Interviewer: What surface does this minibinder cover on the DUF7793 domain-containing protein from Saprospira grandis?

The target: MNLKELGQVGPTIYYLRKDGVIHTVTTDPQAIQLDLMIANFEFIKQLAIERKQALRMLTDFSGSQKMGKAERDFLKSEQMKTYAPYILGTALVTPNFLSRMIGNFVMSVSTNNHNVKLFGQEEQAVHWLLQLPSRIV

The starting binder: MLSPEARREAAALARIVRRGETPTREQLERAMELLREVRESGDDEYRDEIDIALEYGQEFIDAGNYRGAAPAIEFLAYILRELARR

The predicted pose of the binder on its target:
């Protein structure tokens, strides 16, 4: 399947799939600092505006990625909620115990602002994302 | 490195989670204690992963979300099995 590269923010590369899902791949399994986390959400917002649609996000959570307190606090914050209109849903691929634990945290703090769901396999994640009704931005 | 008793205890905790039961705070705190013991036992290849499990698990426990912390128990049982094979 051919993927079109849309851009890169630090170690995170954004691909457009033929089905319209945005697939992110992180090339370096280092902890993501707050400034990069915010930069990634700004890129997502810009991409949604350019496409005039909230994005269907597929994120590979298979690597061990440590989030510090500042990053966890940001995910709970009012600032994080400002990005929710640009994200139709986020599917986290969590094939191991640690990725599931981190993914559960992300899902728990996102319950009231946008759809986050965990999947053991990419195919199931894509299927779920494609079922979500589109939203114009 | 950890005792056979600790390995049996971790396996028992993991069975609770596999049955779909929500672990109690006490069961989770015990699992966290065992994870700390594994971490202290040396420069294990799982050190960073254990730190993640401890940090996120404690946050879920403190919030009263015991189901959200359950993967820490599964992880503990997994690493104890892997270390026993060496």
């Amino acid at each position: 399947m051919n993927l079109k590269e849309l851009g890169q923010v630090g170690p995170t590369i954004y691909y457009l799939r033929k089905d319209g899902v945005i697939h992110t791949v992180t090339t370096d399994p280092q902890a993501i600092q707050l400034d990069l986390m915010i930069a990634n959400f700004e890129f997502i917002k810009q991409l949604a505006i350019e496409r005039k649609q909230a994005l269907r996000m597929l994120t590979d959570f298979s690597g061990s990625q440590k989030m510090g307190k500042a990053e966890r606090d940001f995910l709970k914050s009012e600032q994080m909620k400002t990005y929710a209109p640009y994200i139709l849903g986020t599917a986290l691929v969590t094939p191991n115990f640690l990725s599931r634990m981190i993914g559960n945290f992300v899902m728990s703090v996102s319950t009231n602002n946008h759809n986050v769901k965990l999947f053991g396999q990419e195919e199931q994640a894509v299927h779920w994302l494609l079922q979500l009704p589109s939203r114009i931005v | 490195m950890l005792s056979p008793e600790a390995r049996r205890e971790a396996a028992a905790l993991a069975r609770i989670v596999r049955r779909g039961e929500t672990p109690t705070r006490e069961q989770l705190e015990r699992a966290m204690e065992l994870l700390r013991e594994v971490r202290e036992s040396g420069d294990d290849e799982y050190r960073d992963e254990i730190d993640i499990a401890l940090e996120y698990g404690q946050e879920f426990i403190d919030a009263g979300n015991y189901r959200g912390a359950a993967p820490a128990i599964e992880f503990l049982a997994y690493i104890l099995r892997e270390l026993a094979r060496r």

Designer: Its third and fourth helices cover a hydrophobic, helical patch formed by the target's F97, L98, M101, I102 and F105, bordered by basic K66, R72, K76 and R100. The structures are predicted, and every binding outcome reflects a model's assessment of the interface rather than a measurement.

Interviewer: The first trial mutates the binder with F60M. What does F60 touch?

Designer: The target's N104 and F105. The change is predicted to weaken binding. No reliable pose emerges; flexible methionine may be a poor substitute for a flat ring against F105.

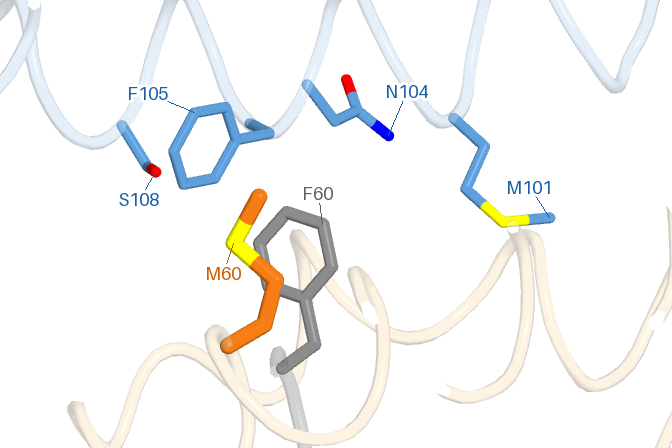
F60M near the target's N104 and F105, with the old side chain gray, the new one orange and target residues blue. Here and below, any dashes link polar atoms that lie close in one sampled model; the text counts only contacts that most of the models share.

Interviewer: What about I52F/A53F/E59D/Y78R?

Designer: I52 rests on the target's K66, L98 and I102, and A53 grazes L98 and M101. E59 pairs with R72 and K76 and touches F105, while Y78 meets F97. This is a predicted loss, with uncertain docking. Crowding, a shorter acid or lost aromatic packing could each contribute.

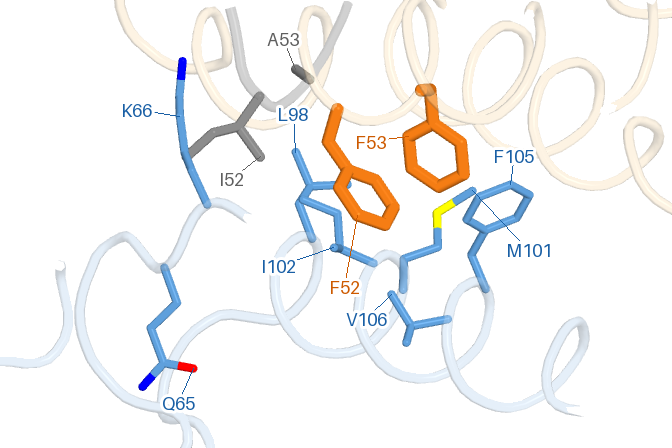
I52F and A53F near the target's K66, L98, M101 and I102.

Interviewer: And F60L/A72V?

Designer: F60 lies against the target's N104 and F105, and A72 against M101. The pair is predicted to diminish binding. The model cannot place it confidently, and losing the ring is again a suspect.

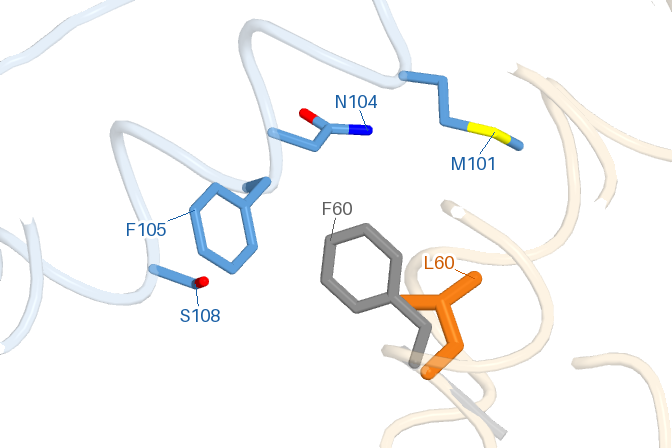
F60L overlaid on the earlier pose, near the target's N104 and F105.

Interviewer: Where do A31L/A70V sit?

Designer: In the binder's second and fourth helices, neither in steady contact with the target. This is expected to be a stronger binder and becomes the running best. Both still lack steady contacts, but the binder's P71 gains the target's F97 and R100, while A72 loosens from M101. Altered internal packing may shift the helices.

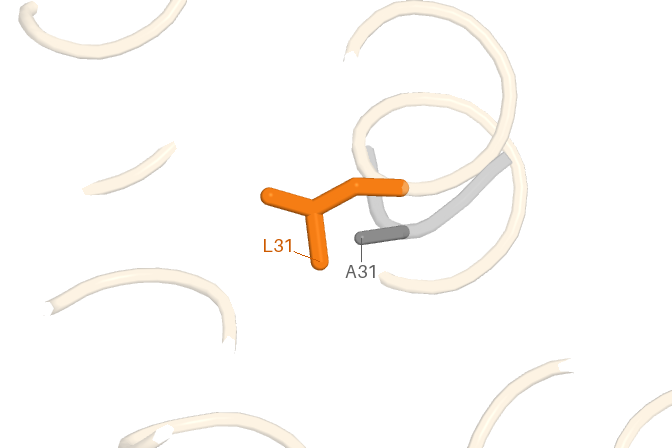
A31L, with no target residue close enough to draw.

Interviewer: What does G68A/F75M do?

Designer: G68's backbone hydrogen-bonds to the target's N104, and F75 lies on F97. The predicted loss is large. With no dependable pose, the cause is unclear.

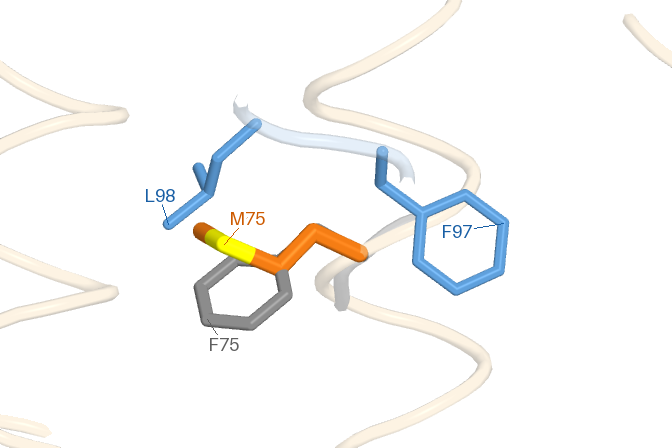
F75M overlaid on the earlier pose, near the target's F97 and L98.

Interviewer: How about A53L/E55D?

Designer: A53 brushes the target's M101, and E55 forms a salt bridge with R72. The variant is far less likely to bind, by the model. Its placement is unresolved; leucine may crowd the patch, or aspartate may fall short of the arginine.

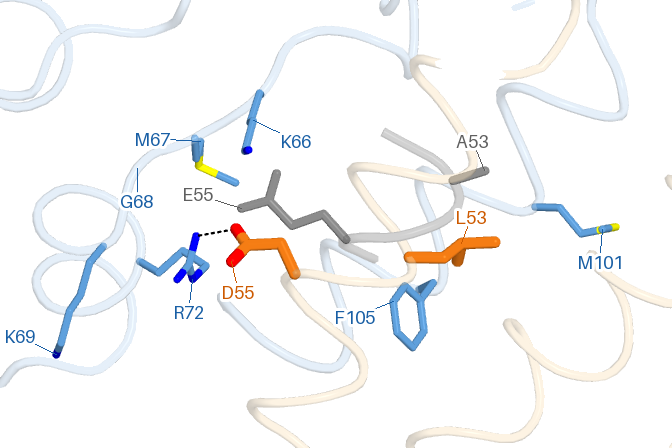
E55D and A53L near the target's R72 and M101.

Interviewer: And G57I?

Designer: G57, in the third helix, has no consistent target contact. The mutation is predicted to boost binding and is carried forward. Isoleucine makes none either, but the binder's E59 now packs against the target's R72. Replacing flexible glycine may steady this helix.

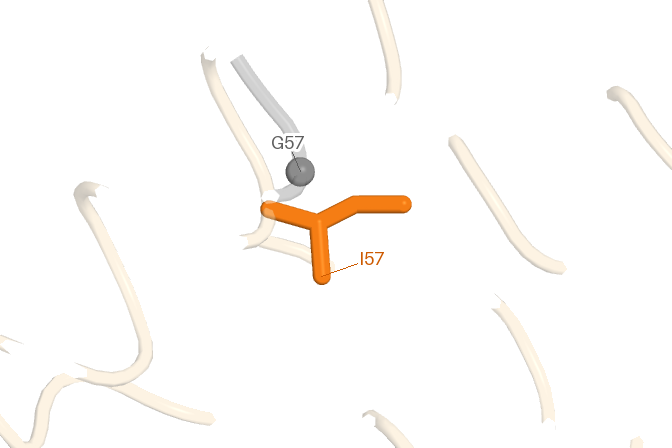
G57I, with no target residue near enough to show.

Interviewer: What happens with A53H/A72L?

Designer: Both alanines only skim the target's M101. Binding is predicted to weaken sharply. No convincing pose appears, perhaps because the space around M101 cannot take this much bulk.

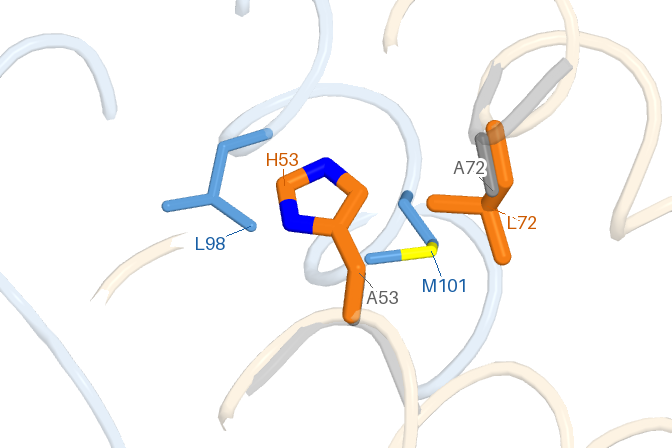
A53H and A72L overlaid on the earlier pose, near the target's L98 and M101.

Interviewer: Next is G68A/F75M, this time with I57 present.

Designer: G68 still bonds to the target's N104, while F75 only grazes F97. Now it is a predicted gain, and both mutations stay. A68 keeps the backbone bond and adds packing on N104, and M75 settles against F97. The contacts don't explain the reversal from the earlier trial. I57 may change what fits, or the prediction may be variable.

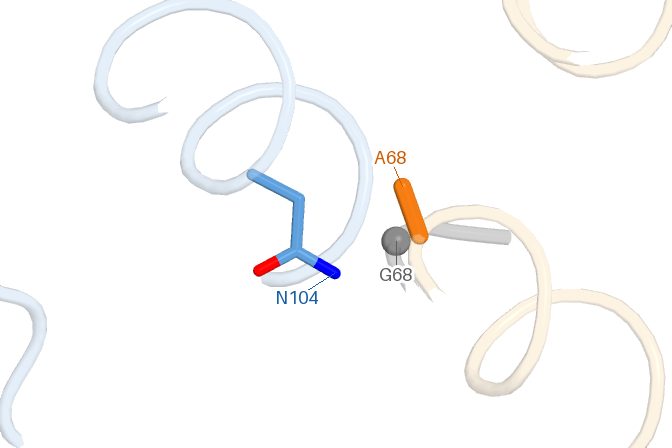
G68A beside the target's N104.

Interviewer: What about A53E/E55R?

Designer: A53 lightly touches the target's L98 and M101, and E55 pairs with K66 and R72. A much weaker binder is expected, with no trustworthy pose. Plausibly, arginine repels those basic residues, or glutamate sits badly against the hydrophobic patch.

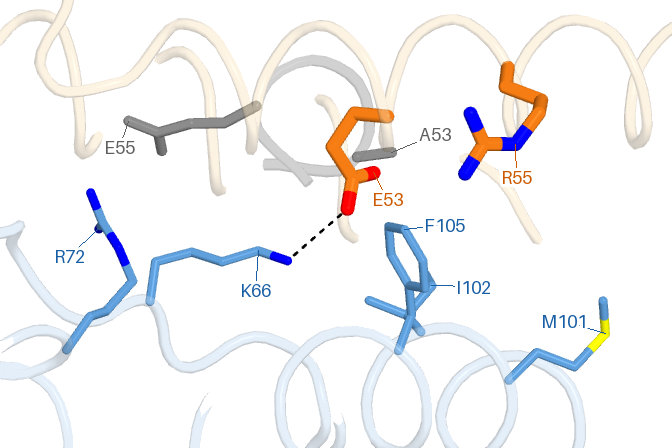
A53E and E55R near the target's K66, R72 and M101.

Interviewer: And R18A/I52Q/A63L/A72V?

Designer: R18, in the first helix, and A63, in the third, make no steady target contact. I52 meets the target's K66 and L98, and A72 grazes M101. Together the mutations are predicted to strengthen binding, giving a new running best.

A18 remains out of contact, Q52 keeps both partners, L63 reaches the target's F105 and V109, and V72 packs against M101. The binder's N65 gains a hydrogen bond to S108, although E59 comes near the target's like-charged D73. Wider hydrophobic coverage may help, but no single mutation can take the credit.

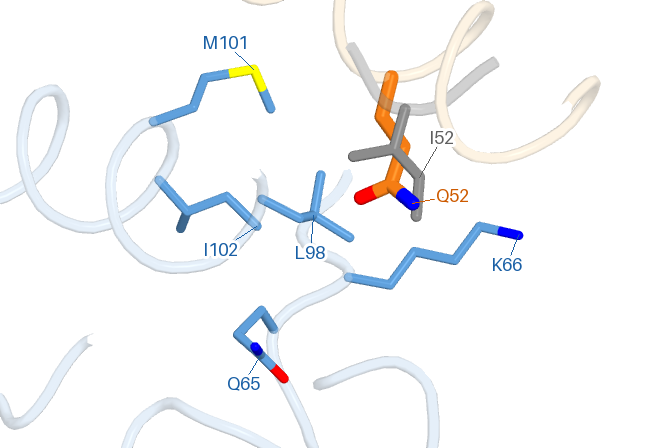
I52Q near the target's K66 and L98.

Interviewer: How does Y56F/E59D fare?

Designer: Y56 nestles among the target's R72, M101, I102 and F105. E59 touches R72 and F105, with salt bridges to R72 and K76. The model predicts a large loss. F56 keeps its partners and D59 both bridges, but D59 stops packing on R72. The binder's F60 and P71 lose M101, while A53 gains it and Q52 bonds to the target's M67 backbone. These mixed shifts don't clearly explain so large a drop.

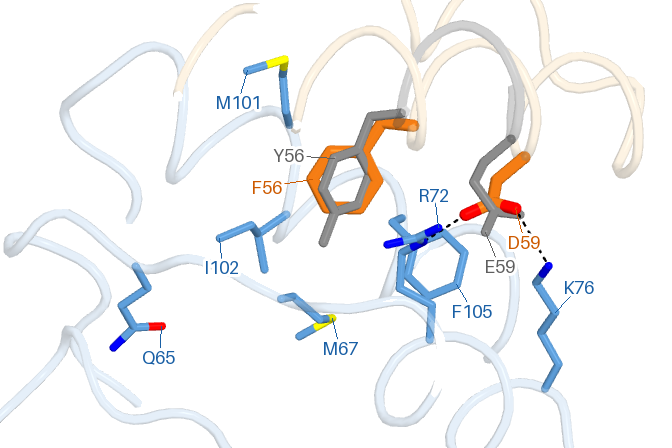
Y56F and E59D near the target's R72, K76, M101 and F105.

Interviewer: And E59Y alone?

Designer: E59 bridges the target's R72 and K76, beside F105 and D73. Tyrosine is predicted to diminish binding greatly. The pose becomes uncertain, probably because a neutral ring cannot replace those charge pairs.

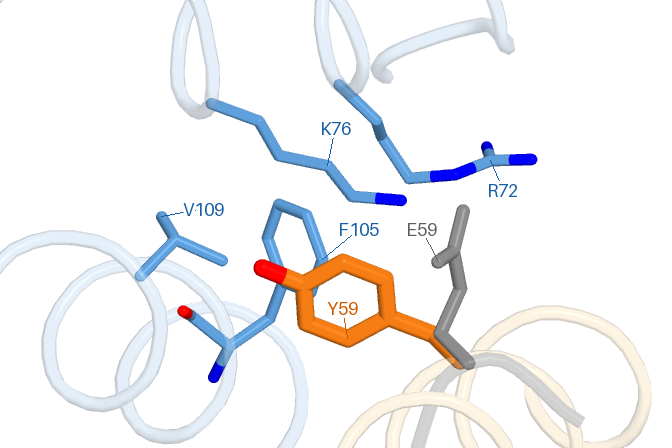
E59Y overlaid on the earlier pose, near the target's R72, K76 and F105.

Interviewer: What of D48W/F60Y?

Designer: D48 just reaches the target's K66, and F60 contacts M101, N104 and F105. This variant is much less likely to bind, by the model. Yet W48 packs on K66 and L98, and Y60 hydrogen-bonds to the backbone of M101 and F105, still touching N104 and F105 but no longer packing on M101. Burying a hydroxyl or losing an acid near K66 might outweigh those additions.

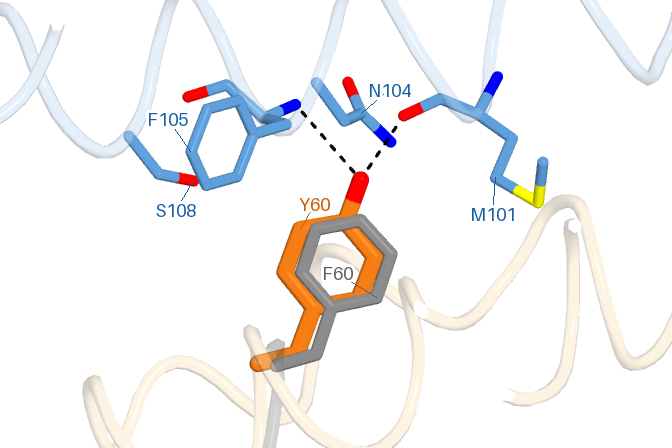
F60Y near the target's M101, N104 and F105.

Interviewer: And Q52M/Y56V?

Designer: Q52 leans on the target's K66 and L98, and Y56 on R72, M101, I102 and F105. A steep loss is predicted, without a settled pose. Small valine may leave a hole where the ring sat, though methionine's part is unknown.

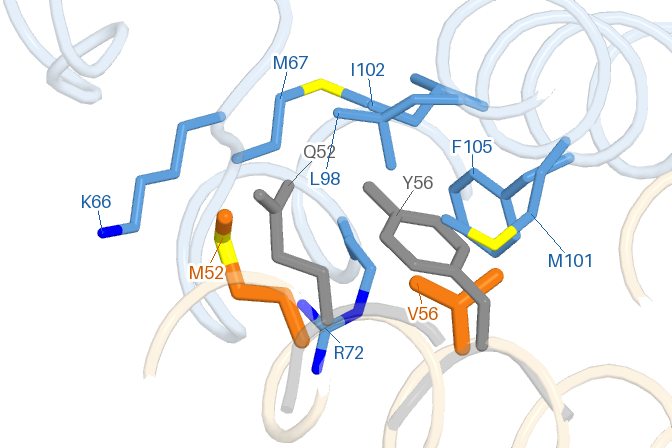
Y56V and Q52M overlaid on the earlier pose, near the target's K66, L98, M101 and F105.

Interviewer: What about N65M/P71L?

Designer: N65, in a loop, hydrogen-bonds to the target's S108, and P71 sits against R100 and M101. This is expected to be a far weaker binder. Its docking is unclear; methionine presumably forfeits the bond, and leucine may not fit where compact proline does.

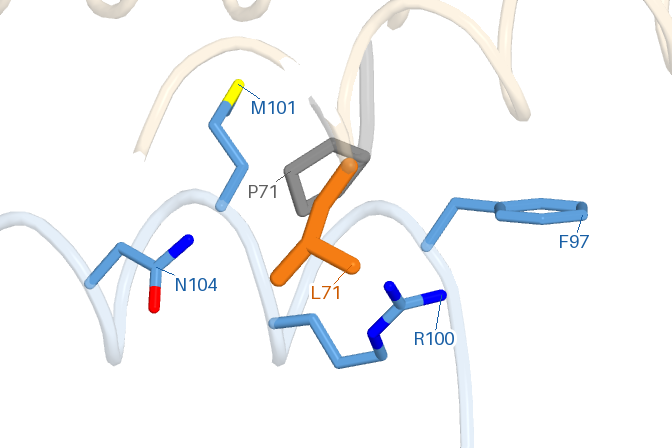
P71L overlaid on the earlier pose, near the target's R100 and M101.

Interviewer: Which design is best overall?

Designer: The one carrying R18A/A31L/I52Q/G57I/A63L/G68A/A70V/A72V/F75M. Its interface is confidently modelled, and it is predicted to bind far more strongly than the start.

Its sequence: MLSPEARREAAALARIVARGETPTREQLERLMELLREVRESGDDEYRDEIDQALEYIQEFIDLGNYRAAVPVIEMLAYILRELARR

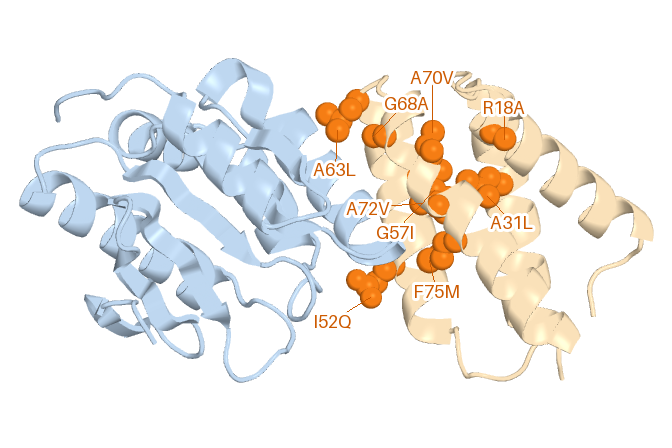
The final complex, with the target pale blue, the binder pale orange and side chains that differ from the start as orange spheres.

Interviewer: What does this target want from a binder?

Designer: The predictions favor aromatic Y56 and F60 over the target's M101 and F105, with L63 extending toward V109. They favor compact P71 and V72 against M101, and M75 and Y78 against F97. At the rim, glutamates at binder positions 55, 59 and 74 meet the target's R72, K76 and R100, while N65 and A68's backbone bond to S108 and N104. Larger hydrophobic residues at binder positions 31, 57 and 70 seem to help indirectly.

The predictions argue against replacing F60 or E59. Enlarging A53, changing Y56, and shortening or charge-reversing E55 also look unfavorable, though each comes only in combination with other mutations.